# Fitting an antibody to the helical face of a RelE/ParE toxin

The surface this antibody Fv covers is largely helical, with lysines and arginines set among hydrophobic side chains, and a loop and a strand alongside. It belongs to a bacterial RelE/ParE family toxin from a type II toxin-antitoxin system.

The target: MKKKAIYYEDRRNRRPVEKFINGFELKIKAKVLARIEFLEGRWQELRRPYVDALQEGLYELRVIFSGNQIRVIYAYMFSDYIVLLHGIIKKTREVPQEDMLKAKNRMNDFQMRFREGRIKLPKIE

The starting antibody: VH: EVQLVESGGGLVQPGGSLRLSCAASGYTFTSYLMNWVRQAPGKGLEWVGWINTDNGDTTYAADFKRRFTFSLDTSKSTAYLQMNSLRAEDTAVYYCAKNGGTSRYWGGDFDVWGQGTLVTVSS VL: DIQLTQSPSSLSASVGDRVTITCSASQDVDVDFNWYQQKPGKAPKVLIYFASFLQSGVPSRFSGSGSGTDFTLTISSLQPEDFATYYCQQYYSFRWTFGQGTKVEIK

The two are predicted to dock like this:
């Protein structure tokens, strides 16, 4: 069963993960987008080294290019959605606490706004 | 049913030229990279290069960049491999192979292959 | 370019044997890695993609493992139809390469 990946949007409709991904060269952007597409189709089967569970319902999608450790932090939300919360180029073994807090705050913000009826989710076909 | 059919192989003298065709059917041609892979008799697989069927961008393995050129006719869902200055070591079966991802996806597996077309370079 | 080295170059095994083929990359290729099977006179077909995922229609006796530089293809119980040559392939760089191949012969 597929899930649909969507970008977290802040209250000003900015999409930080979309901006993060769009900042890569075209070839690398394509690689990251392909891994997101793979996650949408195979989320039940993915484990290390493709993804890793973080804490409190957060997960990381892992992509390596030219020695750079790209991470997209995401969560399973709203039943059939994968919400892309935060992107980083990881320089340490673990995701820094600052980045974890940012992802967690975004997850909570999006969840709250969804419960308030303020989030329009794209239709899944 | 997704299909790739190569044609245009044959016997050619050293220094000659040959154009191979790869006719695609059963899918949206411009959504996937097209690759050329060759295999000399009794030898392993050798990647020749790919062409982005959406925008025409190409990448060639270093050994082929000067002598081999990819092109497309999207109205016919067909990719071409123009081979010039052929040498005996270019004798091989030439395959086209579709990538499994979209045209935005510049990697992945070769999920559909043609049957191959034999090129023989001999005096 | 990234060099892929398969081991062994060939092997003979009996039906029912566990067969292991390894492939080493000259640099880290993450999980951008596939395995192909090729039977004589036929085009290759993908068995394993993204290092460990089985292509649809491939028997479950085939499995792949590894990441980074060292990858393994395993056939848990060799069958007569598994007589073939096996190739590893990386697509981490945008200049893709194949390993030299491993020929599997049935005793």
């Amino acid at each position: 069963m597929k899930k649909k990946a969507i970008y977290y949007e802040d209250r000003r409709n900015r999409r930080p993960v979309e901006k993060f991904i769009n900042g890569f060269e075209l070839k690398i952007k394509a690689k990251v987008l392909a891994r997101i597409e793979f996650l949408e189709g195979r989320w039940q089967e993915l484990r290390r080294p493709y993804v890793d569970a973080l804490q409190e319902g957060l997960y990381e999608l892992r992509v390596i290019f030219s020695g750079n450790q790209i991470r997209v932090i995401y969560a399973y939300m709203f039943s059939d959605y994968i919400v892309l919360l935060h992107g980083i180029i990881k320089k340490t073994r673990e995701v820094p606490q600052e980045d974890m807090l940012k992802a967690k705050n975004r997850m909570n913000d999006f969840q709250m706004r969804f419960r308030e009826g303020r989030i329009k989710l794209p239709k899944i076909e | 049913e997704v299909q790739l059919v190569e044609s245009g192989g044959g016997l050619v003298q050293p220094g000659g030229s040959l154009r191979l065709s790869c006719a695609a059917s059963g899918y949206t041609f411009t959504s996937y990279l097209m690759n050329w892979v060759r295999q000399a008799p009794g030898k392993g697989l050798e990647w020749v290069g790919w062409i982005n069927t959406d925008n025409g961008d190409t990448t060639y393995a270093a050994d082929f960049k000067r002598r081999f050129t990819f092109s497309l006719d999207t109205s016919k869902s067909t990719a071409y491999l123009q081979m010039n200055s052929l040498r005996a070591e270019d004798t091989a079966v030439y395959y086209c192979a579709k990538n499994g991802g979209t045209s935005r996806y510049w990697g992945g597996d070769f999920d559909v292959w043609g049957q191959g077309t034999l090129v023989t370079v001999s005096s | 370019d990234i060099q892929l080295t398969q081991s062994p170059s060939s092997l003979s095994a009996s039906v029912g044997d566990r067969v292991t083929i390894t492939c080493s990359a000259s640099q880290d290729v993450d999980v951008d890695f596939n395995w192909y099977q090729q039977k004589p006179g036929k085009a290759p077909k993908v068995l394993i993609y993204f290092a460990s995922f089985l292509q649809s229609g491939v028997p479950s006796r085939f499995s792949g493992s590894g990441s980074g530089t060292d990858f393994t293809l395993t056939i848990s119980s060799l069958q007569p139809e598994d007589f073939a040559t096996y190739y590893c392939q990386q697509y981490y760089s945008f200049r893709w390469t194949f390993g030299q191949g491993t020929k599997v012969e049935i005793k």

Every verdict on binding comes from a prediction about a modelled interface, so neither structures nor outcomes are measured. Numbering runs sequentially along each chain, following no antibody scheme. Binder residues carry VH or VL, and unmarked residues are the toxin's. Each variant is built on the running best and compared with it.

## 1. What does VL F50N do?

VL Phe50, in CDR-L2, rests against Arg35 and Phe38 and makes a backbone hydrogen bond to Tyr50. Asparagine is predicted to bind more tightly, and this variant becomes the running best. It keeps the Phe38 contact and the hydrogen bond but loses Arg35, so the contacts don't explain the gain.

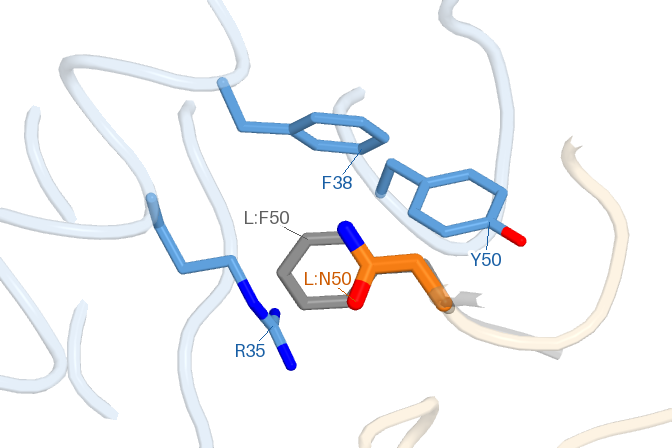
VL F50N beside Arg35, Phe38 and Tyr50, with the old side chain gray, the new one orange and target residues blue. In every panel, a dashed line is a polar contact in that particular model; the discussion ignores those that don't recur across predictions.

## 2. How does VL N50K + S52V fare?

VL Asn50 touches Phe38, and both it and VL Ser52 hydrogen-bond to Tyr50. The calculation strongly disfavors the pair and finds no reliable pose. Lysine may be repelled by Arg35, and valine lacks serine's hydroxyl, but their effects aren't separated.

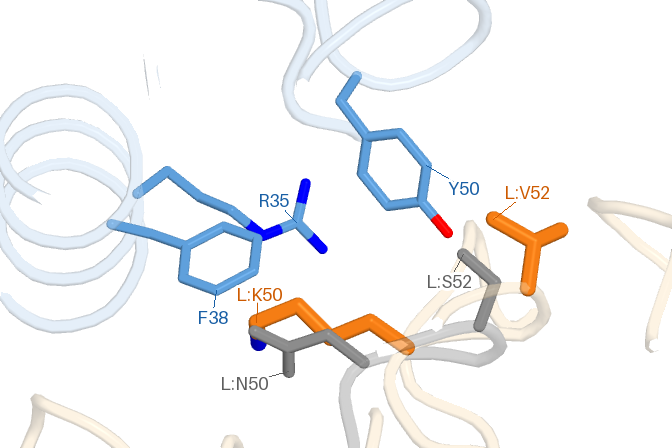
VL N50K + S52V near Arg35, Phe38 and Tyr50.

## 3. What about VH T102I + VL D32G + VL Y92E?

VH Thr102, in CDR-H3, hydrogen-bonds to Glu37. VL Asp32, in CDR-L1, forms salt bridges with Lys31 and Arg35. VL Tyr92, in CDR-L3, lies against Ile64 and Phe65 and hydrogen-bonds to Ser66's backbone.

This variant is expected to be a far weaker binder and cannot be placed with confidence. Losing the salt bridges is one plausible cause among the three changes.

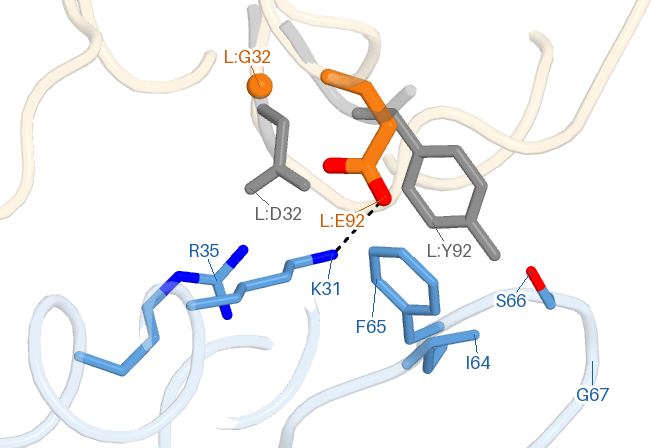
VL D32G + Y92E with Lys31, Arg35, Ile64 and Phe65.

## 4. What comes of VL D32W + N50H?

VL Asp32 pairs with Lys31 and Arg35, while VL Asn50 meets Phe38 and Tyr50. The variant is predicted to bind more weakly. Tryptophan lies across Lys31, Ala34 and Arg35, and histidine adds a hydrogen bond to Arg35. These contacts may not repay the lost charge pairing, or the packing lost elsewhere on Arg42 and Ile64.

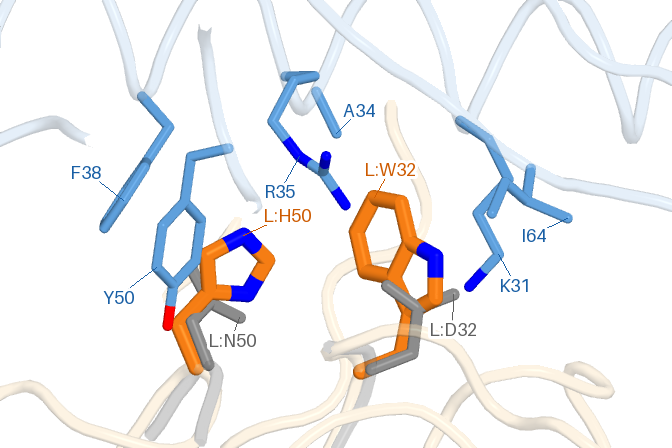
VL D32W + N50H among Lys31, Ala34, Arg35, Phe38 and Tyr50.

## 5. What happens with VL F53L?

VL Phe53, in CDR-L2, nestles among Phe38, Arg42, Glu45, Leu46 and Tyr50. The change is predicted to be very harmful, leaving no trustworthy pose. Leucine is also hydrophobic, so this patch probably needs the reach and flat face of the ring.

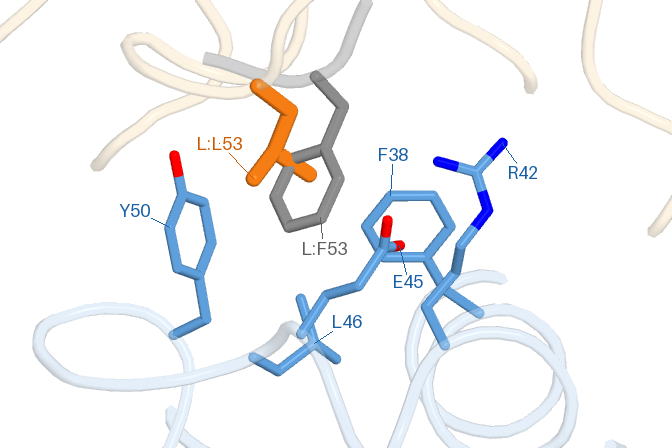
VL F53L amid Phe38, Arg42, Glu45, Leu46 and Tyr50.

## 6. How does VH W106L + VL N50I compare?

VH Trp106, in CDR-H3, leans on Ala30, and VL Asn50 contacts Phe38 and Tyr50. A much weaker binder is expected. Leucine only grazes Lys27, while isoleucine sits against Phe38 and Tyr50 and keeps the backbone hydrogen bond. Either lost tryptophan packing or isoleucine's branching close to the backbone could be responsible.

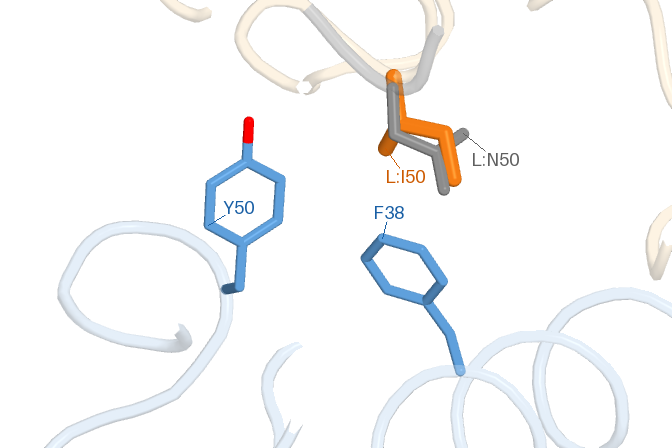
VL N50I beside Phe38 and Tyr50.

## 7. What is the effect of VL S52K?

VL Ser52 offers Tyr50 a hydrogen bond from CDR-L2. Lysine is heavily disfavored by the calculation, and no convincing complex emerges. A long, positive side chain probably suits this already basic surface poorly.

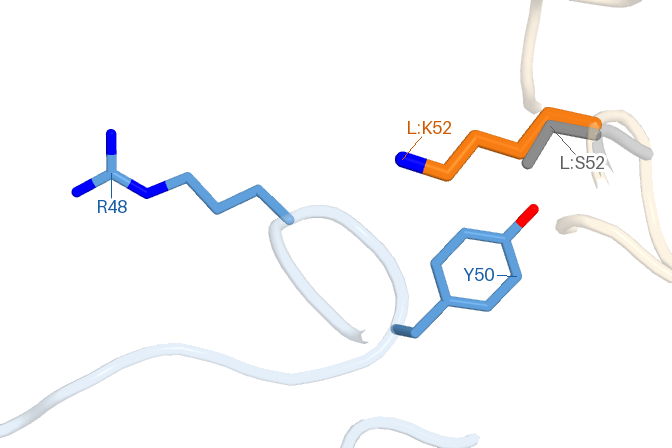
VL S52K near Arg48 and Tyr50.

## 8. Where does VL D32E + S52A lead?

VL Asp32 bridges to Lys31 and Arg35, and VL Ser52 bonds to Tyr50. Together the changes are predicted to be helpful, and both join the running best.

Glutamate packs along Lys31 and keeps that salt bridge, though not the one to Arg35. VL Tyr92 and VL Phe94 also gain contacts with Lys31. Alanine scarcely reaches Tyr50, so serine's hydrogen bond looks dispensable. Closer engagement of Lys31 may explain the gain, but neither change is tested alone.

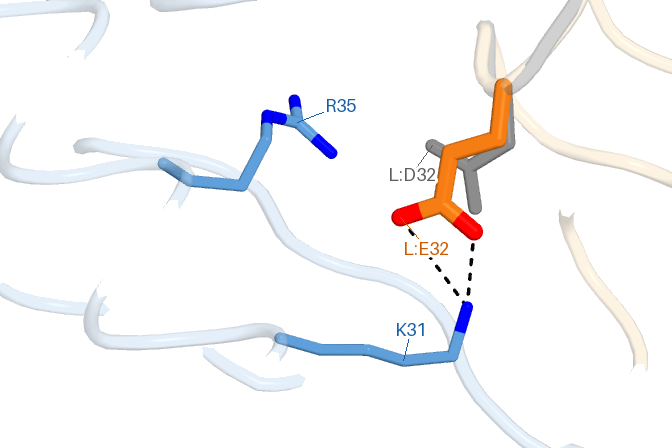
VL D32E with Lys31 and Arg35.

## 9. What does VH R104F + VL Y49S bring?

VH Arg104 has no lasting target contact, whereas the framework residue VL Tyr49 presses on Phe38 and hydrogen-bonds to Arg42. The calculation disfavors this variant. Neither new side chain steadily touches the toxin. Losing the tyrosine's contacts is the likelier cause, despite a new backbone hydrogen bond from VH Ser103 to Glu37.

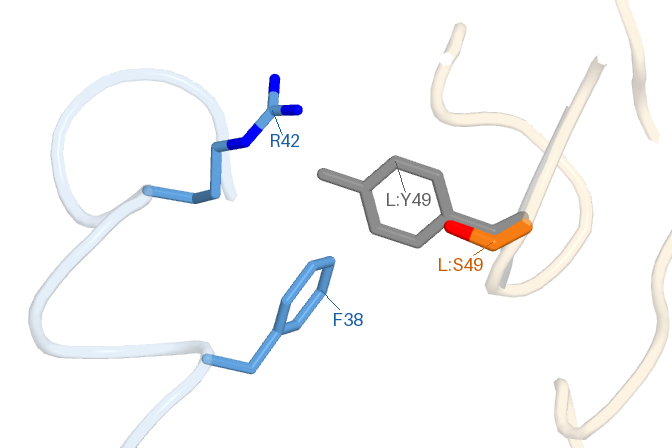
VL Y49S beside Phe38 and Arg42.

## 10. What does VH W106L do alone?

VH Trp106 still rests on Ala30. The change is predicted to be harmless but no help, so the running best stays. Leucine makes no steady contact, suggesting that the tryptophan contributes little. That points to VL N50I as the trouble in variant 6, although the background differs.

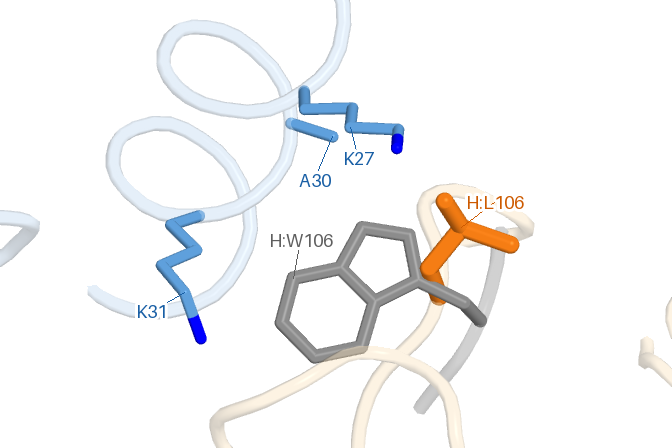
VH W106L near Lys27, Ala30 and Lys31.

## 11. How does VL F94H turn out?

VL Phe94, in CDR-L3, touches Lys27, Lys31 and Phe65. With histidine, the antibody is expected to be a weaker binder. The smaller, more polar ring merely brushes Lys27, probably giving up useful nonpolar packing.

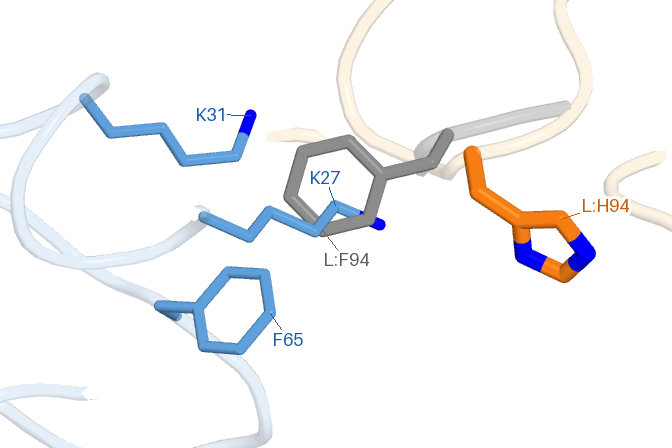
VL F94H with Lys27, Lys31 and Phe65.

## 12. What follows from VL N50R?

VL Asn50 sits against Phe38, with a backbone hydrogen bond to Tyr50. The variant is predicted to bind far more weakly. Arginine keeps both contacts but brings its positive charge close to Arg35, and VL Phe94 loses Phe65. Repulsion is the likely reason, consistent with the lysine in variant 2.

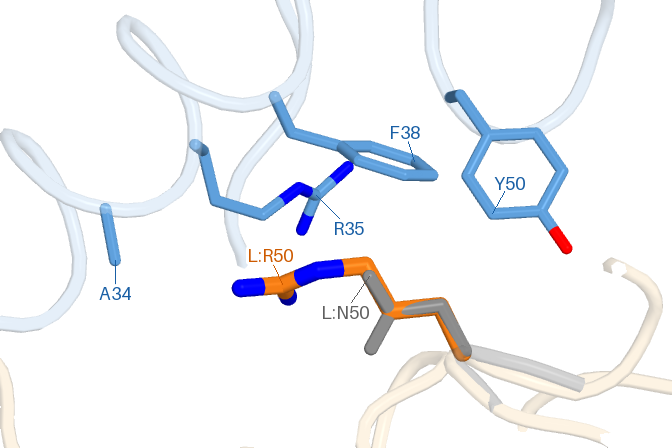
VL N50R beside Ala34, Arg35, Phe38 and Tyr50.

## 13. What about VL V31I + F53L?

VL Val31, in CDR-L1, touches Tyr50, and VL Phe53 covers the patch around Phe38, Leu46 and Tyr50. The combination is strongly disfavored by the calculation, with no dependable pose. Losing the ring was enough for that in variant 5, so isoleucine's own effect remains unknown.

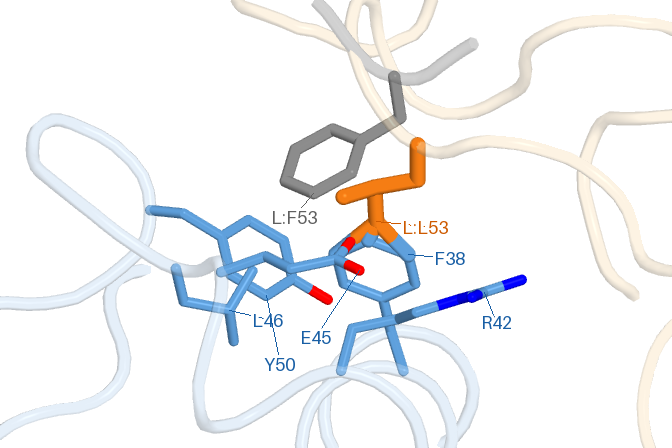
VL F53L among Phe38, Arg42, Glu45, Leu46 and Tyr50.

## 14. How does VH W106L + VL N50F + VL Y92D fare?

VH Trp106 touches Ala30, and VL Asn50 meets Phe38 and Tyr50. VL Tyr92 lies on Phe65 and makes backbone-mediated hydrogen bonds with Lys31 and Ser66. This variant is expected to be a stronger binder and becomes the running best.

Leucine contacts Leu26 and Ala30, and phenylalanine regains Arg35. The new aspartate and VL Asp30 both gain salt bridges to Lys31, while VL Phe94 loses its packing. The added charge pairing plausibly helps, but no single change can take the credit.

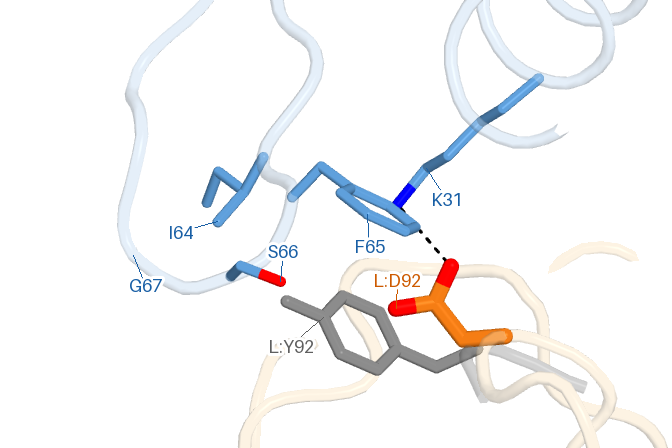
VL Y92D near Lys31, Ile64, Phe65 and Ser66.

## What does this toxin want from a binder?

Variant 14 is the overall best and is predicted to bind far more tightly than the start, with a confidently modelled interface. It carries VH W106L + VL D32E + VL S52A + VL Y92D, with VL position 50 back at phenylalanine.

Its sequence: VH: EVQLVESGGGLVQPGGSLRLSCAASGYTFTSYLMNWVRQAPGKGLEWVGWINTDNGDTTYAADFKRRFTFSLDTSKSTAYLQMNSLRAEDTAVYYCAKNGGTSRYLGGDFDVWGQGTLVTVSS VL: DIQLTQSPSSLSASVGDRVTITCSASQDVDVEFNWYQQKPGKAPKVLIYFAAFLQSGVPSRFSGSGSGTDFTLTISSLQPEDFATYYCQQYDSFRWTFGQGTKVEIK

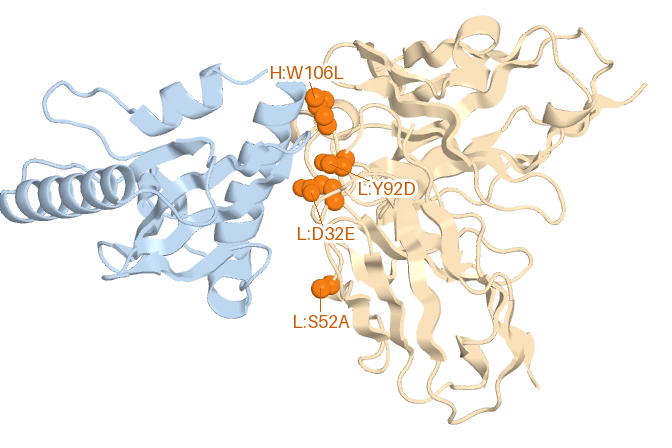
The final complex, with the target pale blue, the binder pale orange and side chains that differ from the start as orange spheres.

The predictions favor an interface carried mostly by VL. Acidic side chains at VL 30, 32 and 92 surround Lys31, and the first two also pair with Arg35. Aromatic rings at VL 49 and especially VL 53 cover the region around Phe38. VL 50 accepts asparagine or phenylalanine, depending on context, and VL 52 does well when small. In VH, the tyrosine at position 105 covers Leu33, Ala34 and Glu37, while position 106 tolerates tryptophan or leucine.

The predictions argue against positive charge at VL 50 or 52, leucine at VL 53, and histidine at VL 94 while the phenylalanine there is engaged. Removing the acid at VL 32, removing the ring at VL 49 or placing isoleucine at VL 50 also looks unfavorable, though that evidence comes only from combined changes.